# An antibody Fv against a Bacillota helix-turn-helix protein

The surface this antibody Fv covers spans several helices and adjoining loops of a helix-turn-helix domain-containing protein from Bacillota. It presents nonpolar helical patches, a glycine-rich loop with accessible backbone groups, and scattered charged side chains.

The target sequence, possibly one domain of the protein: MFNIAWKGADTLLKSNEAYKLVFREYPDVVNVEQMCEMLGGISTKTGYRLLKQNKIKHFKIGRSYKIPKLHIFEYLDVVQESNA

The starting Fv: VH: QVQLQQSGPRLVRPSQTLSLTCAISGDSISNLLVAWNWIRQSPSRGLEWLGYTYYSGSWRNDYAVSVKSRITVNPDTSRNQFTLQLNSVTPEDTALYYCARQYLGGILEYWGQGTLVTVSS VL: QSALTQPASVSGSPGQSITISCTGTSSDIGRYGHVSWYQQHPDKAPKVLLYYNDLEPSGVSSRFSGSKSGNTASLTISGLQAEDQADYHCSSPSSSYPWVFGGGTKLTVL

This is the structural model for those sequences.
């Protein structure tokens, strides 16, 4: 059932449904601190850099960044693939 | 905080089985986000991935081709630890052995303290 | 025997910036799009500095930065300090293994 790509050299996560399962404890829209946890515990400075550079789609309510989990999953797919 | 504590003998005779244990604190061995790796280091070979175990609805393993016929990595959910068994060791298996937690596909973020294992008669 | 090529040694003076290269192939760095970097002081376990090419873990100095182009990744250390003297390893997934490593680079701070 779980087909998170841990097998062999092609270990990339392959579907939104696999990500949804492993990150089910996070709400559908997260704040910057939660996004940083989901990305492996990066610094908030690095988290804000990703958002300011538009590497991860997001929106703001007032001064607060709000990041749909789906866009974090999209980012994980991009960084796990070799893109020329 | 996640910590990995290694234990096991430092001297093993040729043809015997090398057996090491990695105890996990601050995380569950059944964490769906991670894999539990064994990696060794020697002056001649550098860092060398040996194998891992992970939980994805069932326990799964994968091993480096160079050791696949001799290696077993076993989870122990009741003790929250995992073990390395390497059979039929030779002096070429002398190395510093590490366990490490892998997050998703991309990070070996927590490492054990290392166990220097000498294979000698 | 390492799958990834790093210079054997680099050196720099306190306050300078240095760059360590890590070159692989189309079956590793060129295929999977991400590299991790580890710092290893004598008699210590490796400690992750960067992953996914340039993501910085919490608690790691912002003086470490990374980049990747094609089959080559780079680690840049700015404002060198005496504590930066260590071995540095790069790693990537490959088509055959979840982890292949560079041969390591010894950084000397003069």
């Amino acid at each position: 059932m779980f087909n998170i790509a841990w097998k062999g050299a092609d270990t990339l996560l392959k579907s939104n449904e696999a990500y949804k399962l492993v990150f089910r404890e996070y709400p559908d829209v997260v704040n910057v601190e939660q996004m940083c946890e989901m990305l492996g515990g990066i610094s908030t400075k690095t988290g804000y850099r990703l958002l300011k550079q538009n590497k991860i789609k997001h929106f703001k309510i007032g001064r607060s960044y709000k990041i749909p989990k789906l866009h974090i999953f999209e980012y994980l797919d991009v960084v796990q693939e070799s893109n020329a | 905080q996640v910590q990995l504590q290694q234990s096991g003998p430092r001297l093993v005779r040729p043809s015997q089985t090398l057996s090491l244990t990695c105890a996990i604190s601050g995380d569950s061995i059944s964490n769906l986000l991670v894999a539990w790796n064994w990696i060794r280091q020697s002056p001649s070979r550098g860092l060398e991935w040996l194998g891992y175990t992970y939980y994805s609805g069932s326990w799964r393993n994968d091993y480096a081709v160079s050791v696949k016929s001799r290696i077993t990595v076993n989870p122990d959910t009741s003790r929250n630890q995992f073990t390395l068994q390497l059979n039929s060791v030779t002096p070429e298996d002398t190395a510093l052995y590490y366990c490490a937690r892998q997050y998703l596909g991309g990070i070996l973020e927590y490492w054990g303290q290392g166990t220097l294992v000498t294979v000698s008669s | 025997q390492s799958a990834l090529t790093q210079p054997a040694s680099v050196s720099g003076s306190p306050g300078q910036s240095i760059t360590i290269s890590c070159t692989g192939t189309s079956s590793d760095i060129g295929r999977y799009g991400h590299v991790s970097w580890y710092q290893q002081h004598p008699d210590k376990a490796p400690k992750v500095l960067l992953y996914y090419n340039d993501l910085e873990p919490s608690g790691v100095s912002s003086r470490f930065s990374g980049s990747k182009s094609g089959n080559t990744a780079s680690l840049t250390i700015s404002g060198l300090q005496a504590e930066d003297q260590a071995d540095y390893h790069c790693s990537s997934p490959s088509s055959s293994y979840p982890w292949v490593f560079g041969g390591g680079t010894k950084l000397t701070v003069l």

All structures and outcomes here are computed, and none is measured. Numbering runs sequentially along each chain, rather than by an antibody scheme, and binder residues are marked heavy or light. Each mutant is built on and compared with the current lead, initially the starting Fv.

## Light CDR2 and heavy CDR2

The first mutant changes light Leu55, which rests against target Ile42 and Leu50, to Asn. With Asn swapped in, the Fv is predicted to be a far weaker binder. No reliable bound arrangement emerges, probably because a polar amide suits this nonpolar patch poorly.

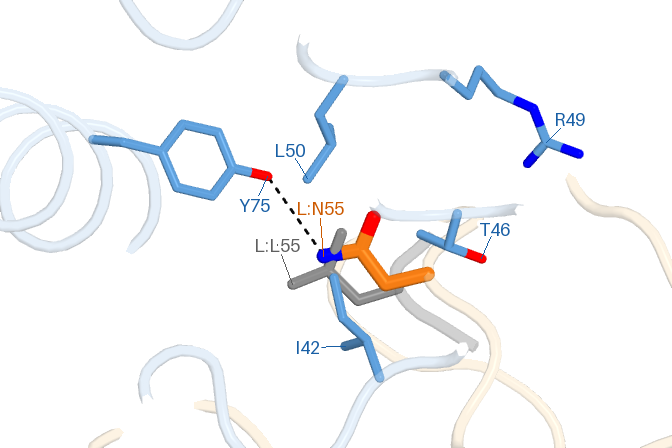
Light Leu55 to Asn, with the old side chain gray, the new one orange, and target Ile42, Leu50 and Tyr75 blue. Only one of the repeated predictions is pictured each time, with dashes for its possible hydrogen bonds; the text goes by what most predictions agree on, which may be fewer bonds.

Heavy Tyr54, in CDR2, only grazes target Lys7 and is changed to Arg. In terms of predicted binding, this is an improvement, and the mutant becomes the current lead. Arg merely brushes target Asn3, while light His34 gains a backbone hydrogen bond with target Val79. Removing the ring may let the Fv settle better.

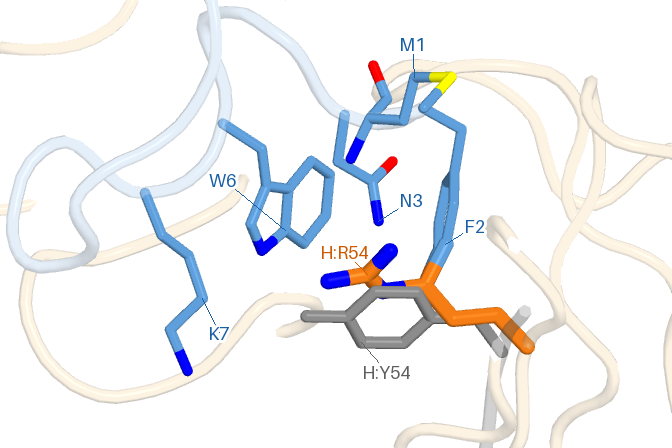
Heavy Tyr54 to Arg, beside target Asn3, Trp6 and Lys7.

Light Tyr52 to Leu replaces a CDR2 ring that lies against target Leu76, Val79 and Gln80 and hydrogen bonds to the last. Where this change is made, modelled affinity drops steeply. Leu retains only the Val79 contact, heavy Leu104 leaves target Leu76, and light His34 loses its backbone bond. The broad ring appears to support neighbouring contacts as well as its own.

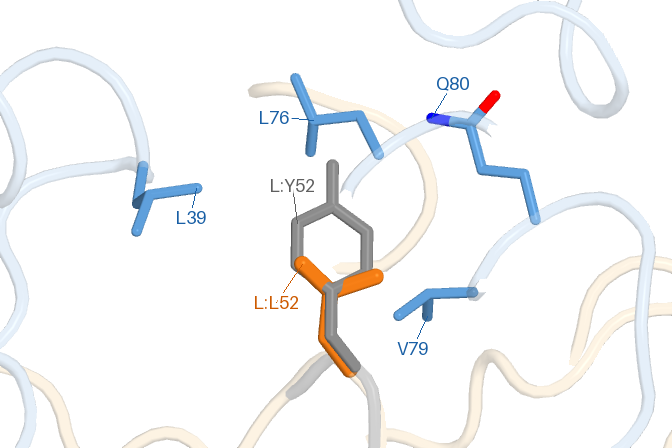
Light Tyr52 to Leu, with target Leu76, Val79 and Gln80.

## Heavy CDR1 and the CDR3 loops

Heavy Leu33 to Ile is paired with light Trp99 to Leu. The CDR1 leucine contacts target Val22 and Phe23, while the CDR3 tryptophan has no consistent target partner. In comparison to the current lead, the mutant shows a large predicted loss of affinity. Ile keeps both contacts and heavy Leu32 gains target Leu21, but heavy Tyr103 loses its packing against target Met38. Two backbone bonds from light CDR1 also disappear: Arg31 with target Ser82, and His34 with target Val79. The tryptophan may brace the Fv internally, though neither change is isolated.

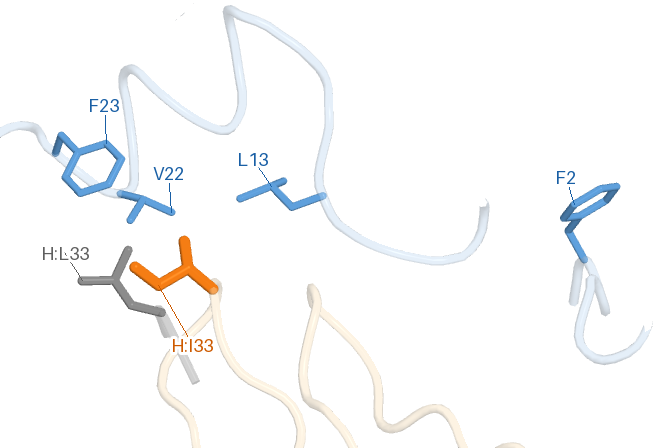
Heavy Leu33 to Ile, near target Val22 and Phe23.

Heavy Gly105 to Leu adds a side chain to a CDR3 residue whose backbone hydrogen bonds to target Gln80. On this prediction, the change would make binding weaker. Leu reaches target Trp6 and Leu12, but the Fv shifts, losing both light CDR1 backbone bonds and the packing of light His34 against target Gln80. The added bulk seems to fit only by displacing the binder.

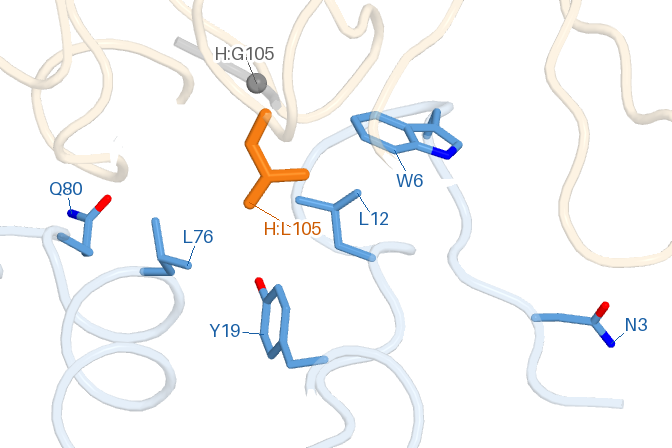
Heavy Gly105 to Leu, among target Trp6, Leu12 and Gln80.

## The CDR2 loops and their neighbours

Light Glu56, in CDR2, pairs its backbone with that of target Ser43 and is changed to Arg. With this swap, the Fv ends up a much weaker binder in the model. It has no dependable placement on the target. One possible cause is repulsion from the nearby target Arg49.

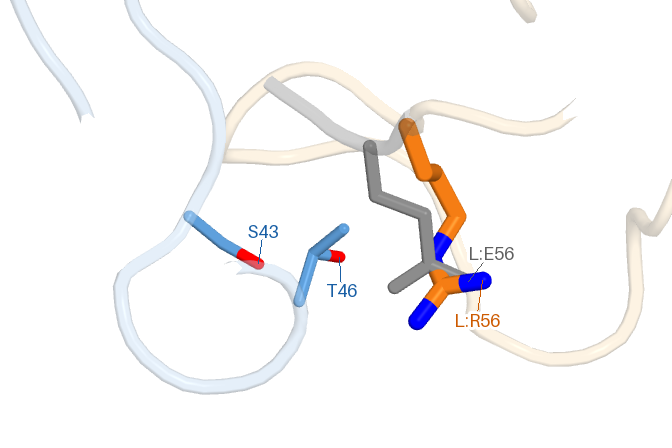
Light Glu56 to Arg, beside target Ser43 and Thr46.

The next mutant combines light Glu56 to Arg, at that same backbone pairing, with heavy Arg54 to Tyr, reverting the residue that brushes target Asn3. For computed binding, the pair is a long step backward from the current lead. The complex is again unresolved, suggesting that the restored tyrosine cannot offset the light-chain arginine.

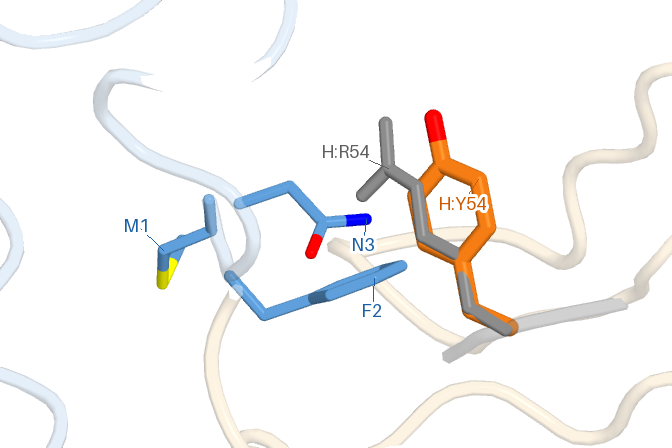
Heavy Arg54 to Tyr, overlaid on the earlier design's pose, with target Met1, Phe2 and Asn3.

Light Tyr52 to Thr puts a small hydroxyl-bearing residue in place of the ring covering target Leu76, Val79 and Gln80. Here predicted affinity falls sharply. The Fv cannot be placed with confidence. Together with the Leu result, this suggests that neither a hydroxyl nor nonpolar character replaces the reach of tyrosine.

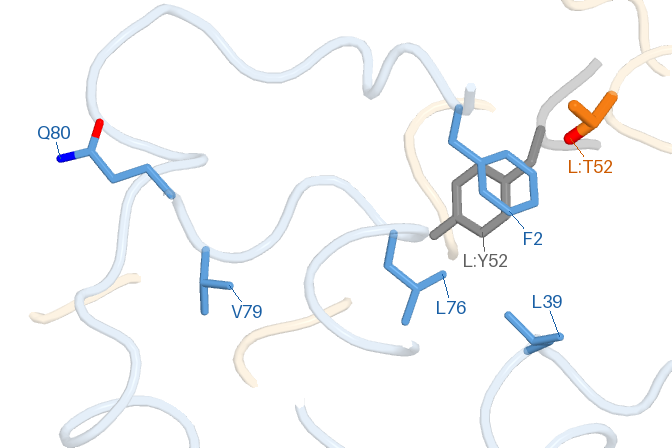
Light Tyr52 to Thr, facing target Leu76, Val79 and Gln80.

Heavy Arg54 to Met accompanies light Pro57 to Thr. The arginine grazes target Asn3, and the CDR2 proline skims target Gly41, Ile42 and Ser43. Relative to the current lead, the mutant shows a loss of computed affinity. Met settles against target Asn3, and light Tyr52 and Glu56 gain hydrogen bonds, but the Fv shifts and light CDR1 loses contacts with target Val79, Gln80 and Ser82. Loss of proline's rigidity may contribute, although the two effects cannot be separated.

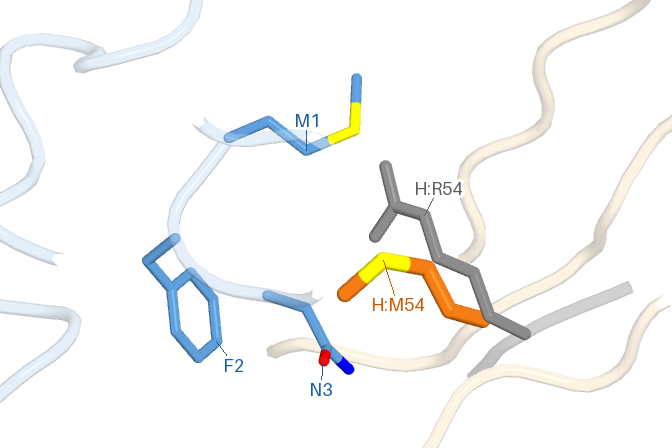
Heavy Arg54 to Met, near target Met1, Phe2 and Asn3.

Heavy Leu33 to Tyr enlarges the CDR1 side chain lying on target Val22 and Phe23. By this prediction, binding would weaken. Tyr keeps those contacts and hydrogen bonds to target Glu25 and the Phe23 backbone, while light CDR2 gains polar contacts. However, light CDR1 again releases target Val79, Gln80 and Ser82, which apparently outweighs the gains.

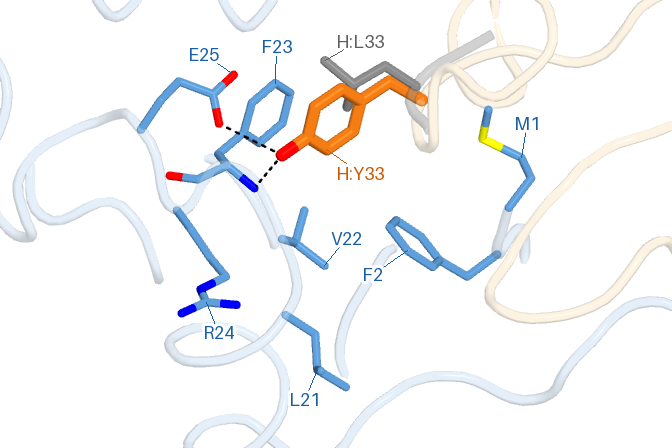
Heavy Leu33 to Tyr, with target Val22, Phe23 and Glu25.

## Around the target's glycine-rich loop

Heavy Glu109 to Gln neutralizes a CDR3 residue in marginal contact with target Gly40. With Gln in place, the Fv is predicted to be a stronger binder and becomes the current lead, retaining heavy Arg54. The contact stays marginal and both light CDR1 backbone bonds are lost, so contacts do not explain the gain. A neutral amide may be cheaper to shield from water than a carboxylate.

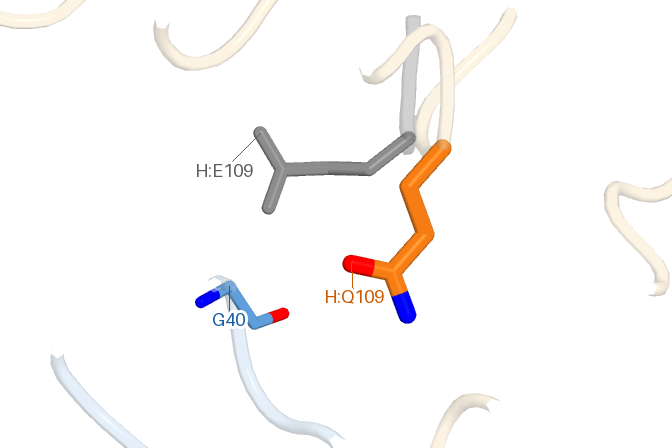
Heavy Glu109 to Gln, beside target Gly40.

Light Pro57, which skims target Gly41 through Ser43, is changed to Met. In terms of modelled binding, this is a major setback. Met also touches the loop only lightly. Heavy Ile107 and light Glu56 gain contacts, but light Tyr51 loses its bond to the target Gly40 backbone and light Leu55 leaves target Ile42. Proline probably holds CDR2 in a shape that serves its neighbours.

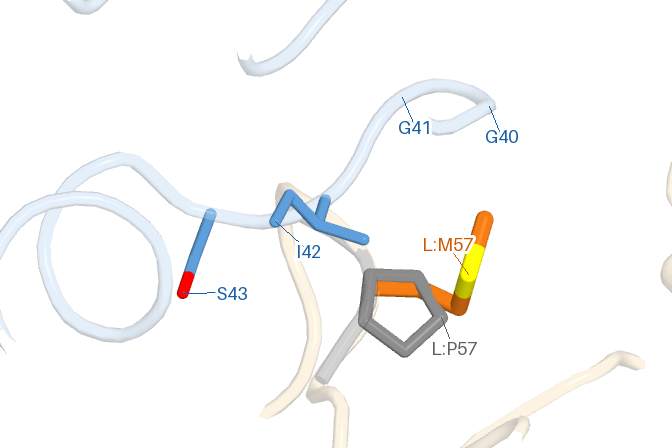
Light Pro57 to Met, along target Gly40 through Ser43.

Light Leu55 to Tyr alters the residue now nestled among target Ile42, Thr46, Leu50 and Tyr75. Where this change is made, expected affinity declines greatly. The new ring hydrogen bonds to target Tyr75 but gives up Ile42. The Fv shifts, losing heavy Tyr103 packing against target Met38 and the light Tyr51 bond to target Gly40. Given the Asn result, this site seems to need both nonpolar character and moderate size.

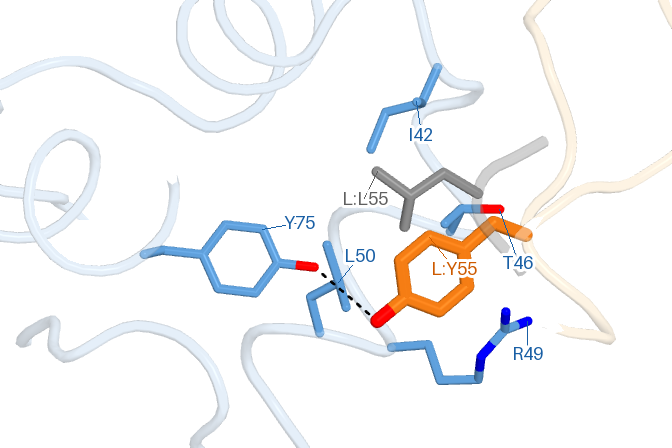
Light Leu55 to Tyr, among target Ile42, Thr46, Leu50 and Tyr75.

## Heavy CDR2 and the target's N-terminus

Heavy Arg54 to Lys is combined with heavy Ser58 to Glu. The arginine now grazes target Ile4, Ala5 and Thr11, and the serine grazes target Met1. Compared with the current lead, the mutant shows essentially unchanged predicted affinity and is not kept. Neither new residue holds a target contact, consistent with a tolerant interface edge.

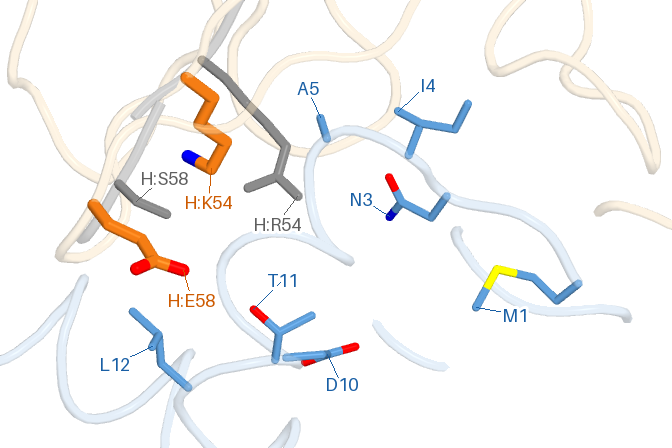
Heavy Arg54 to Lys and heavy Ser58 to Glu, near target Met1, Ile4, Ala5 and Thr11.

Heavy Arg54 to Val shortens and neutralizes the residue making those same glancing contacts. On this prediction, binding would be about the same, and the current lead stands. Val has no lasting target contact, while light Arg31 gains a backbone bond with target Asn83. The earlier benefit at this position may therefore owe more to losing Tyr than to gaining Arg.

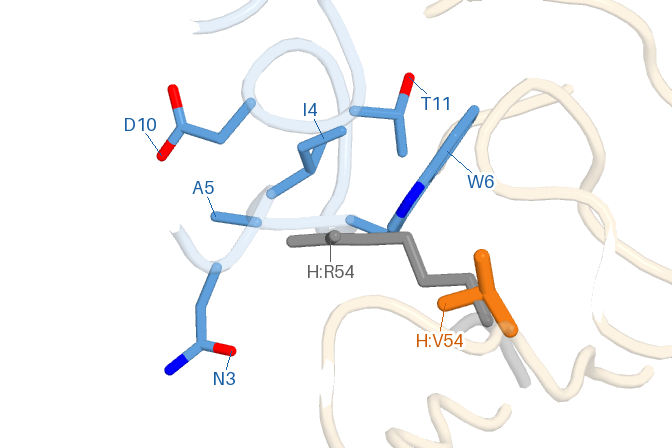
Heavy Arg54 to Val, with target Ile4, Ala5 and Thr11.

Heavy Arg60, which hydrogen bonds to target Asn3, is changed to Ser. With this swap, the Fv is expected to bind much like the current lead, which is retained. Ser makes no persistent contact, so the original bond probably contributes little, as is common for polar contacts exposed to water.

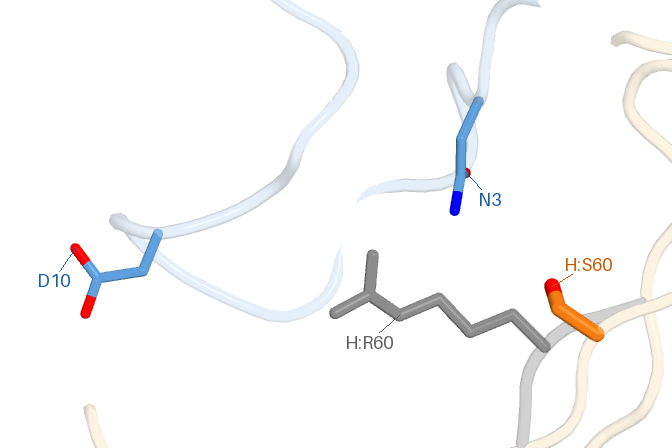
Heavy Arg60 to Ser, near target Asn3 and Asp10.

## The CDR3 loops and the light-chain face

Heavy Leu104 to Ile comes with light Pro93 to Ile, both in CDR3 loops. The leucine lies against target Phe23 and Leu76, while the proline has no regular target contact. For predicted binding, the pair is a large step backward. Heavy Ile104 contacts target Trp6 instead, and light Ile93 finds no partner. Altered branching or a loosened light-chain loop could be responsible.

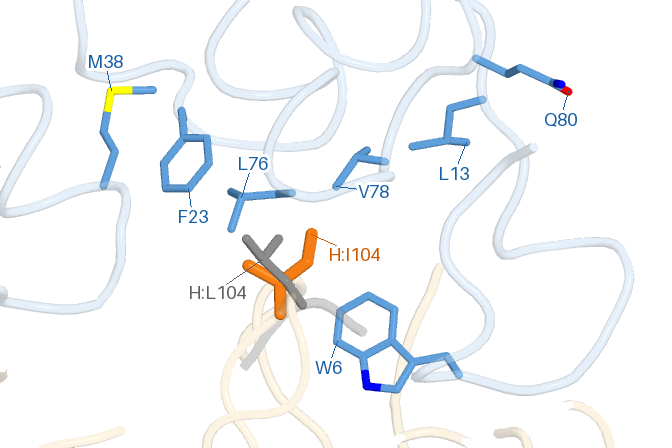
Heavy Leu104 to Ile, among target Trp6, Phe23 and Leu76.

Light Arg31 to Lys is paired with light Glu56 to Tyr. The arginine brushes target Glu81, Ser82 and Asn83, and the glutamate shares a backbone bond with target Ser43. Where both changes are made, computed affinity climbs, and the mutant becomes the current lead. Lys forms a backbone hydrogen bond to target Ser82, and Tyr preserves the Ser43 pairing. Heavy Leu32 and light Tyr32 gain packing against target Leu21 and Ala9, respectively, while light Leu55 leaves target Thr46. Better overall seating is plausible, but neither change can be credited alone.

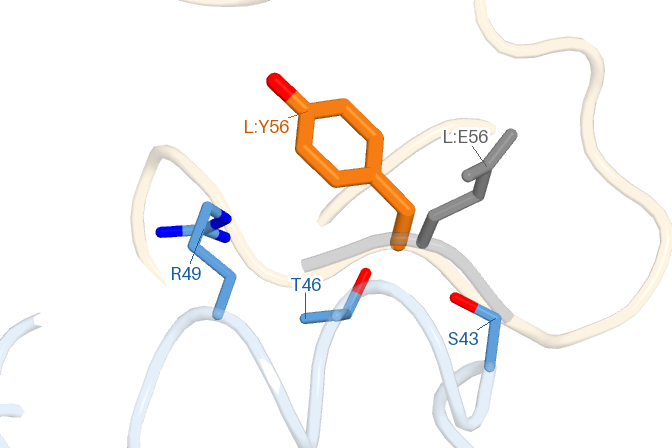
Light Glu56 to Tyr, beside target Ser43, Thr46 and Arg49.

## The whole interface

The best design carries heavy Tyr54 to Arg, heavy Glu109 to Gln, light Arg31 to Lys and light Glu56 to Tyr. It is predicted to bind far better than the starting Fv, with a confidently modelled interface.

Its sequence: VH: QVQLQQSGPRLVRPSQTLSLTCAISGDSISNLLVAWNWIRQSPSRGLEWLGYTRYSGSWRNDYAVSVKSRITVNPDTSRNQFTLQLNSVTPEDTALYYCARQYLGGILQYWGQGTLVTVSS VL: QSALTQPASVSGSPGQSITISCTGTSSDIGKYGHVSWYQQHPDKAPKVLLYYNDLYPSGVSSRFSGSKSGNTASLTISGLQAEDQADYHCSSPSSSYPWVFGGGTKLTVL

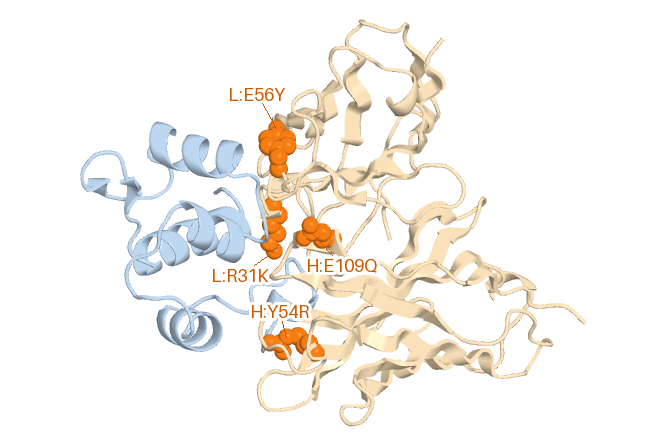
The final complex, with the target pale blue, the binder pale orange and the changed side chains as orange spheres.

The predictions favor an interface anchored by light CDR2. Light position 55 prefers leucine against target Ile42, Leu50 and Tyr75, light 52 prefers tyrosine across target Val79 and Gln80, and light 57 prefers proline. Light 56 bonds through its backbone and accommodates Glu or, alongside light Lys31, Tyr, but Arg is strongly disfavored. The salt bridge from light Asp54 to target Arg49 persists, as do bonds from light Tyr51, light Ser58 and heavy Tyr103 to target backbone, although these positions are never varied.

On the heavy chain, the predictions favor leucine at 33 against target Val22 and Phe23, glycine at 105 and neutral glutamine at 109. Leucine at 104 against target Leu76 also appears worth keeping, on evidence from a paired change. Heavy 54 accepts Arg, Lys or Val, and heavy 58 and 60 appear tolerant. The models argue against adding bulk at established contacts, since a new hydrogen bond or nonpolar contact there repeatedly comes with losses elsewhere in the interface.